The target is an LprI-like N-terminal domain-containing lysozyme inhibitor protein from Deinococcus.

Target sequence: MKGYCSGLLLLALLALSPLQSRAQAQTSCNYPVGTFDQVYCVNKVTLQADTEMNTAYQKLLRKLPVSAQQTLRQTQRAWMAKRDNDCVDGYTVYVNCTHDMTVSRLNFLNDRLRECNAAGCQPSKLR

Starting minibinder, the first template: MENKITFKEKDGKTYAYLSSSGSKEVKLYAFNFPKPKDKSNAIEALKVLQEKLDNGEPEEVEPPEDFKL

Structure prediction before any mutation:
């Protein structure tokens, strides 16, 4: 049981490989040139907006009265269907279309959430 | 600016064509996952591609002669 002292030097060399791969992809977004960088970077910010939108949706859902929760669920499902209908053509995804729709929906949900946190929810605005 | 991802399956392998209106270059990547179905979920398609690209799994390839978008 006396062999654990030699492993520390090897761990330092192994730690560089994963960071280099992730740094390469993130560096491409800081200075995007060409097709890979353009598509990769808009894809990344689109997914970040989707995450934020889903967070705003859940926060709003918790603030709404129960009857308005149903309206929010129904309109969010309808919005997702429209996004996919407008931004997908066969097997092609139009990433800027998806991004712009998602940011617009995020802003809409945040506006409704701010109303709930201030003077009160506005369920009639969910449509 | 238009950025597009087109998925196509051939011989059990999924290809993703990346194209940008700001570039004449089309980038083709090959990886092993199911392609998205018609219009079914834009976000899920983008998530799968992003994960593969972040992990360095897909490699840039030349399209086969009989492989069309």
């Amino acid at each position: 049981m006396k062999g654990y002292c030699s492993g520390l030097l090897l761990l330092a060399l192994l730690a560089l490989s994963p960071l280099q791969s992730r740094a390469q992809a993130q560096t491409s977004c800081n200075y995007p040139v060409g097709t890979f960088d353009q598509v990769y970077c808009v894809n990344k910010v689109t997914l970040q907006a989707d995450t934020e939108m889903n967070t705003a949706y859940q926060k709003l859902l918790r603030k709404l009265p129960v009857s308005a929760q149903q309206t929010l669920r129904q309109t969010q499902r309808a919005w997702m269907a429209k996004r996919d209908n407008d931004c997908v053509d066969g097997y092609t995804v139009y990433v800027n279309c998806t991004h712009d729709m998602t940011v617009s929906r995020l802003n809409f949900l945040n506006d409704r959430l701010r109303e709930c946190n201030a003077a009160g929810c506005q369920p009639s605005k969910l449509r | 600016m238009e950025n597009k991802i087109t998925f196509k399956e051939k011989d059990g392998k999924t290809y993703a064509y990346l194209s940008s209106s700001g570039s004449k270059e089309v980038k083709l990547y090959a990886f092993n996952f199911p392609k998205p179905k018609d219009k079914s979920n834009a976000i899920e398609a983008l998530k799968v591609l992003q994960e593969k690209l972040d992990n360095g799994e897909p490699e840039e390839v030349e399209p086969p002669e009989d492989f069309k978008l």

All structures and changes in binding described here are computational predictions, unconfirmed by measurement.

## Candidate 1

Problem: What does Pro36Lys, in a binder loop, do to the template?

Solution: Predicted binding is about the same, so the template stays. Pro36 only grazes target Tyr91, and lysine finds no lasting partner, which suggests that little is at stake here.

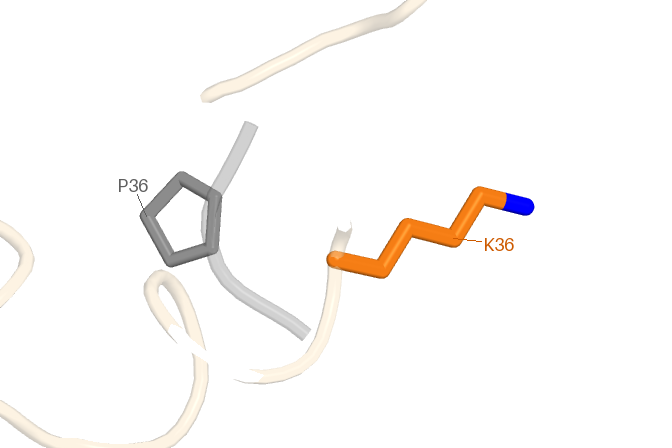
Pro36Lys, with the old side chain gray and the new one orange; target residues, blue in close-ups, are too distant to appear. Throughout, dashed lines are the polar contacts of just the one model drawn; the text counts only contacts that most of the models share.

## Candidate 2

Problem: How does the loop mutation Ser40Lys fare?

Solution: The score is essentially unchanged, and the mutation is dropped. Lysine could in principle pair with target Asp84, but like serine it only brushes that residue.

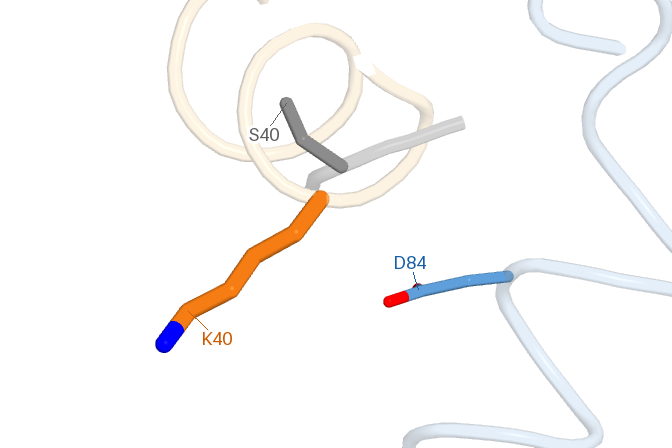
Ser40Lys beside target Asp84.

## Candidate 3

Problem: What follows when Asp38Trp puts a large aromatic ring in the same loop?

Solution: Expected affinity holds level, and the template stands. Aspartate has no stable contact, whereas tryptophan rests against target Tyr91. Losses elsewhere, including the salt bridge from binder Lys47 to target Asp50, may offset this.

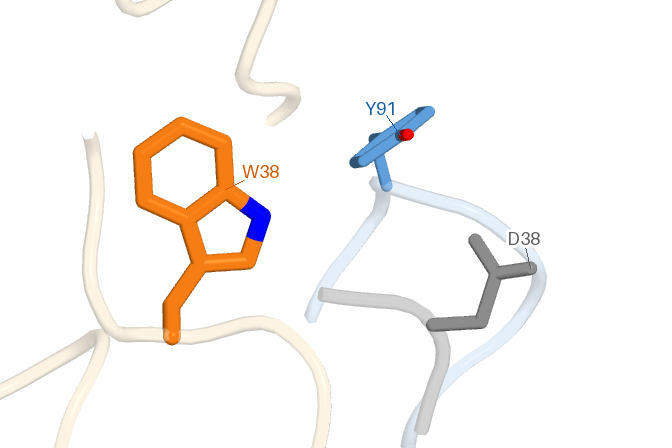
Asp38Trp near target Tyr91, with the old binder overlaid on the new pose.

## Candidate 4

Problem: What do the loop mutations Glu2Arg and Lys39Leu do together?

Solution: They leave predicted binding much as it was, and neither is kept. Position 2 remains marginal, near target Asp-free strand residues and Asn96, while leucine meets target Val88 more lightly than lysine does. The salt bridge to target Asp50 disappears, but binder Ser20 gains a hydrogen bond to target Gln38, perhaps compensating.

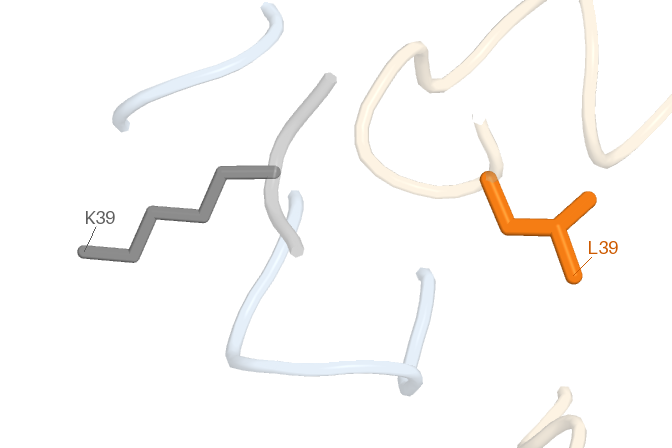
Lys39Leu, with the old binder overlaid on the new pose and no target residue in range.

## Candidate 5

Problem: How do Lys27Gln, in the third strand, and Leu53Ile, in the helix, compare with the template?

Solution: The candidate is equivalent by the score and is set aside. Glutamine still lies against target Thr35, and isoleucine preserves the hydrophobic contact with target Phe36 and Tyr40.

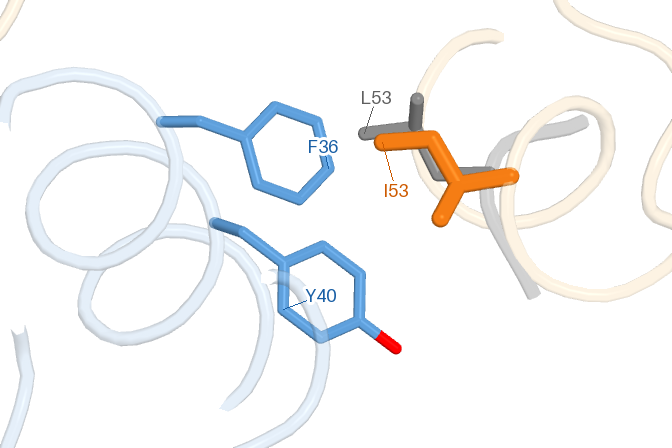
Leu53Ile with target Phe36 and Tyr40.

## Candidate 6

Problem: What comes of Tyr29Phe, in the third strand, with the loop mutation Asp38Ser?

Solution: The modelled interface is comparable, so the template stays. Either ring at position 29 meets target Phe36, suggesting that the hydroxyl is dispensable. Position 38 remains without a regular partner.

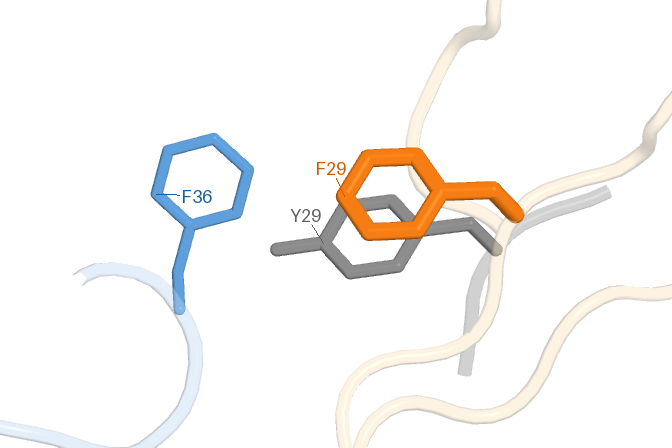
Tyr29Phe beside target Phe36.

## Candidate 7

Problem: What happens when Ala42Leu and Asp54Glu enlarge two helix side chains?

Solution: Little change in affinity is expected, and neither is adopted. Position 42 exchanges a backbone hydrogen bond with target Asp84 for packing against target Val88 and Val93, possibly an even trade. Glu54 retains the hydrogen bond to target Tyr40 and also leans on it.

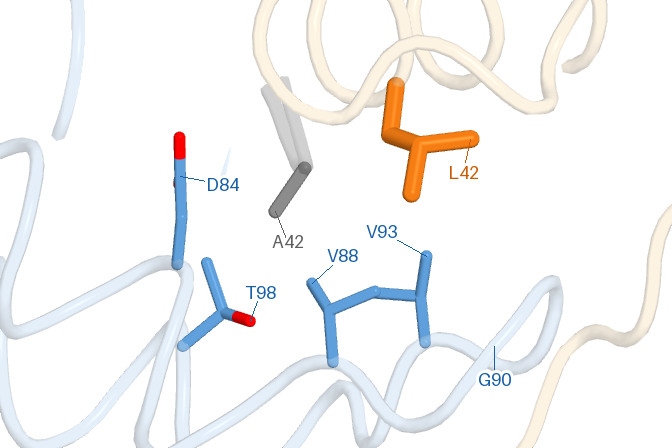
Ala42Leu among target Asp84, Val88 and Val93.

## Candidate 8

Problem: What is the effect of Lys37Ile, in a loop, with Leu46Ala, in the helix?

Solution: The pair is predicted to boost binding, and this candidate becomes the template. Position 37 only skims target Tyr91 before and after. Ala46 keeps the backbone hydrogen bond to target Asn43 but gives up leucine's packing against target Val93 and Val95.

Meanwhile, binder Ile43 gains contact with target Val88 and Val93, and binder Lys39 hydrogen-bonds to the Val88 backbone. A smaller residue 46 may let its neighbours settle closer, though this candidate cannot separate the two mutations.

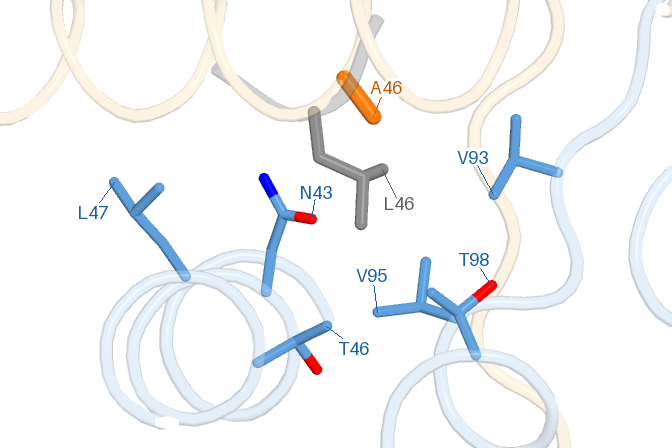
Leu46Ala facing target Asn43, Val93 and Val95.

## Candidate 9

Problem: What does Met1Ser do at the binder's N-terminus?

Solution: Predicted binding hardly moves, and Met1 stays. Both residues sit at the fringe of target Gln38 and Asn96, probably too loosely for their chemistry to matter.

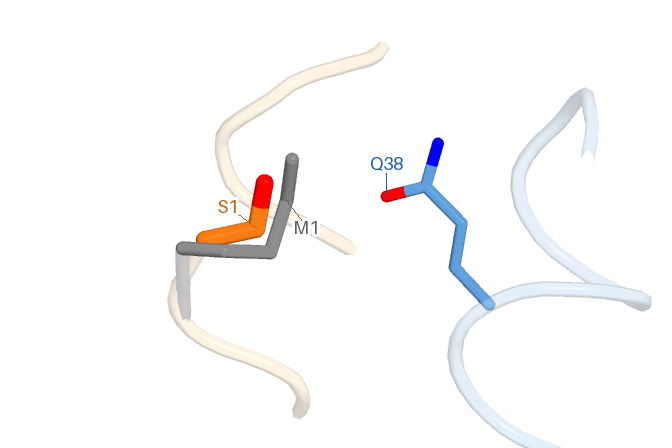
Met1Ser near target Gln38.

## Candidate 10

Problem: How does the helix mutation Ala46Tyr fare?

Solution: The modelled interface deteriorates sharply, so Ala46 remains. Tyrosine presses against target Asn43 and Val93, but the backbone hydrogen bond to Asn43 is lost. Binder Lys39, Ile43 and Lys47 also lose packing with target Asn85, Thr98 and Asp50, respectively. The ring probably crowds a spot where the helix needs to lie close.

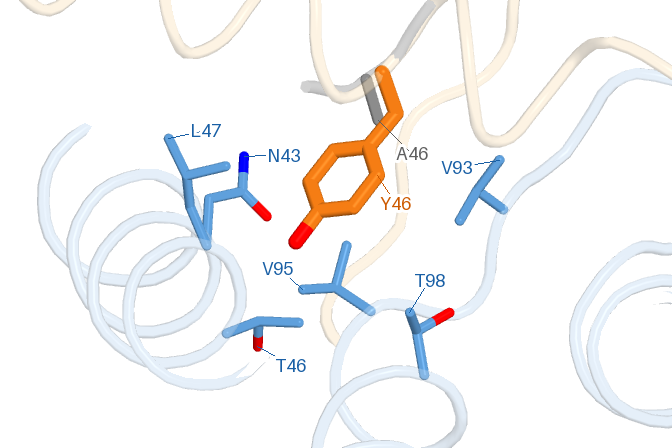
Ala46Tyr facing target Asn43, Val93 and Val95.

## Candidate 11

Problem: What does Pro58Val do in the loop after the helix?

Solution: It is expected to enhance affinity and joins the template. Neither residue makes sustained contact with the target. Binder Asn3 regains packing against target Val42, but the contacts do not explain how position 58 acts.

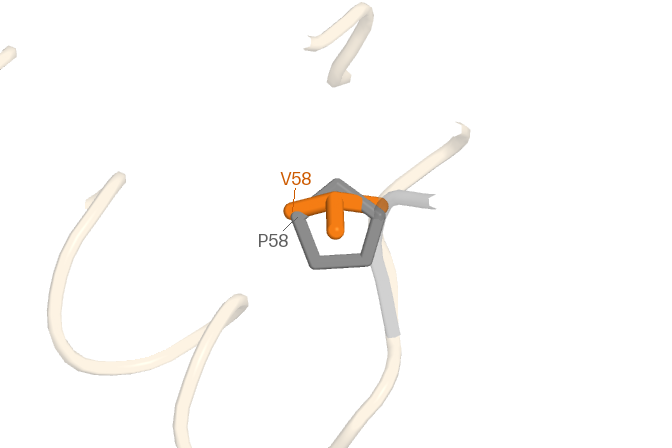
Pro58Val, with no target residue near enough to show.

## Candidate 12

Problem: What results from Phe7Asp, in the first strand, with the loop mutation Ile37Val?

Solution: The candidate is far inferior by the score and is discarded. The contacts reveal little: position 7 keeps its backbone hydrogen bond to target Tyr91, and position 37 still grazes that residue. Replacing an aromatic ring with a charge may disturb a hydrophobic environment, but the smaller Val37 could also contribute.

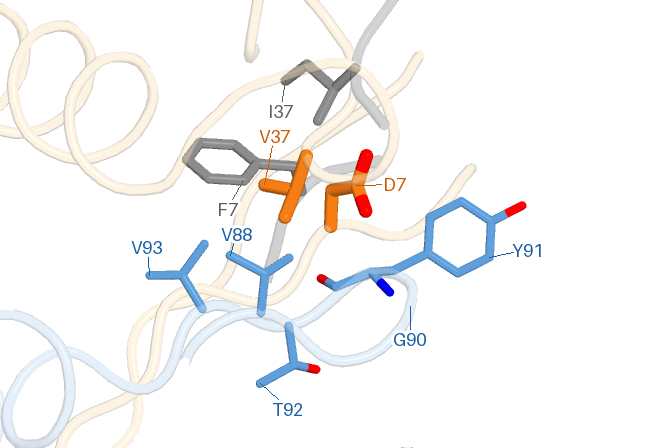
Phe7Asp and Ile37Val near target Val88, Tyr91 and Val93.

## Candidate 13

Problem: How do Glu2Asp, near the N-terminus, and Lys4Phe, in the first strand, perform?

Solution: Expected affinity is similar, and the template is unchanged. The shorter Asp2 loses glutamate's contact with target Tyr94. Phe4 covers target Thr92 and Tyr94 as lysine does, so this surface seems to accept either a ring or a long aliphatic stem.

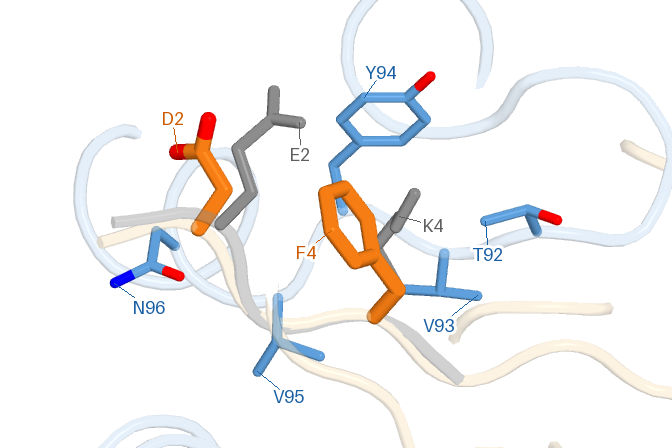
Lys4Phe and Glu2Asp alongside target Thr92, Tyr94 and Asn96.

## Candidate 14

Problem: What do Asp38Ile, in a loop, and Ile43Val, in the helix, do together?

Solution: The score stays about level, and neither is carried forward. Ile38 has no consistent partner. Val43 holds on to target Arg83 but loses isoleucine's contacts with target Val88, Val93 and Thr98, so that extra packing appears not to be essential.

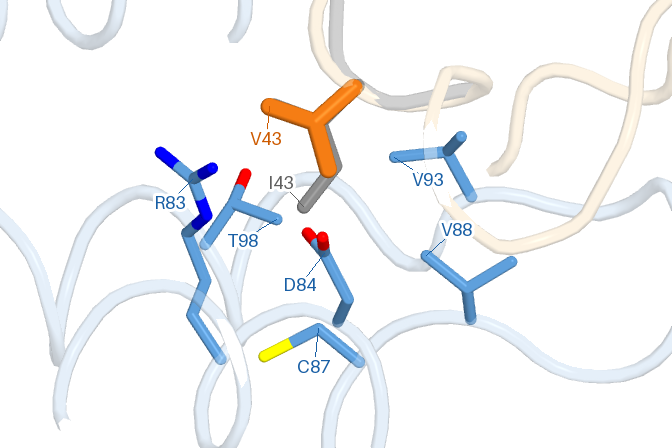
Ile43Val with target Arg83, Val88, Val93 and Thr98.

## Candidate 15

Problem: What is the effect of the helix mutations Ile43Lys and Gln50Ile?

Solution: They are predicted to diminish binding and are rejected. Lys43 brings a positive charge close to target Arg83 and loses packing with target Val88, Val93 and Thr98. Ile50 keeps glutamine's packing partners but cannot make its hydrogen bond to target Asn43. Since Val43 sheds the same packing without evident cost, repulsion or the missing hydrogen bond is the likelier cause.

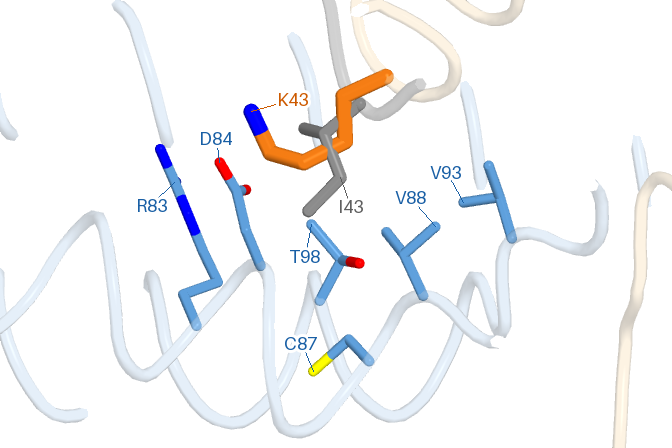
Ile43Lys with target Arg83, Val88, Val93 and Thr98.

## Candidate 16

Problem: What comes of Asn3Tyr, in the first strand, with Lys47Val, in the helix?

Solution: The pair is expected to reduce affinity, so the template stands. Tyr3 preserves the packing and backbone bonds but lacks asparagine's side-chain hydrogen bond to target Asn96. Val47 still touches target Leu47 but forfeits the salt bridge to target Asp50. Either polar loss could be responsible.

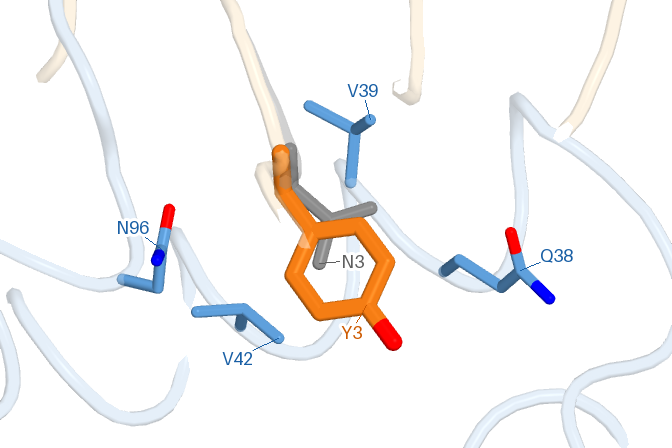
Asn3Tyr among target Gln38, Val39, Val42 and Asn96.

## Candidate 17

Problem: What happens when Ile37Lys alone restores the starting loop residue?

Solution: The modelled interface deteriorates, and Ile37 is retained. Both residues merely brush target Tyr91, although binder Ala42 now loses contact with target Val88. Isoleucine may help position the loop, and it probably accounts for at least part of the gain in candidate 8.

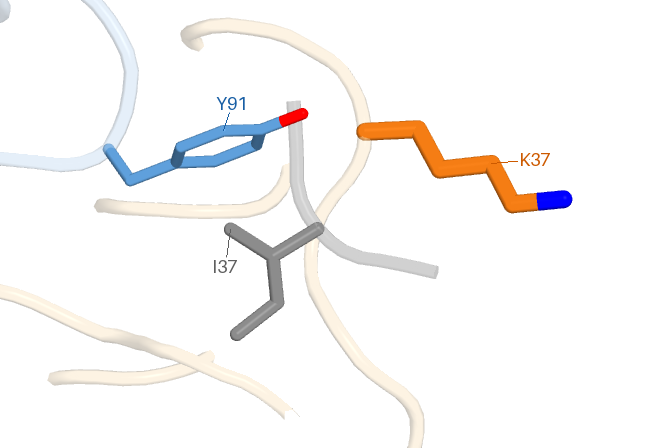
Ile37Lys near target Tyr91.

## What the predictions favor

The best design is candidate 11, which carries Lys37Ile, Leu46Ala and Pro58Val and is far superior to the start by the score.

Final sequence: MENKITFKEKDGKTYAYLSSSGSKEVKLYAFNFPKPIDKSNAIEAAKVLQEKLDNGEVEEVEPPEDFKL

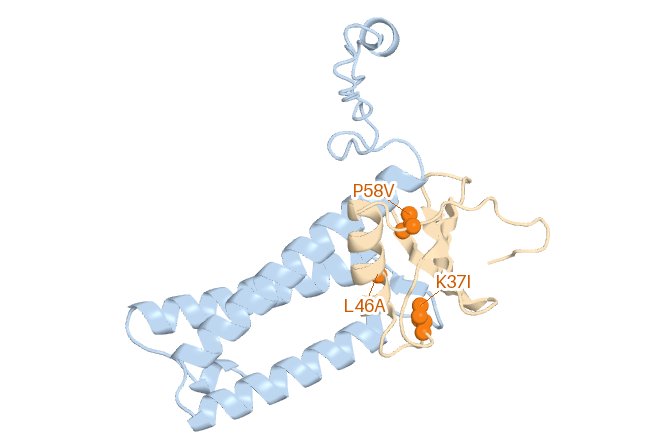
The final complex, with the target pale blue, the binder pale orange and side chains that differ from the start as orange spheres.

The predictions favor a binder that pairs a strand with the target and lays a helix alongside. Binder Asn3, Ile5 and Phe7 make backbone hydrogen bonds to target Val95, Val93 and Tyr91. An aromatic ring at binder position 29 and a branched hydrophobic residue at 53 cover target Phe36, with the latter also reaching Tyr40.

On the helix, the favored pattern is isoleucine or valine at 43 and a small residue at 46. Binder Asn3, Lys47 and Gln50 supply polar partners for target Asn96, Asp50 and Asn43 and appear worth keeping, although none is tested alone. In the binder's loops, Ile37 and Val58 are preferred despite little or no direct contact, while positions 1, 2, 36, 38 and 40 tolerate the mutations tried.

The predictions argue against a bulky ring at 46 and lysine at 37. Less certainly, because the evidence comes from paired mutations, they also disfavor a negative charge at 7, a positive charge at 43, and trading the interface's polar partners for hydrophobic side chains.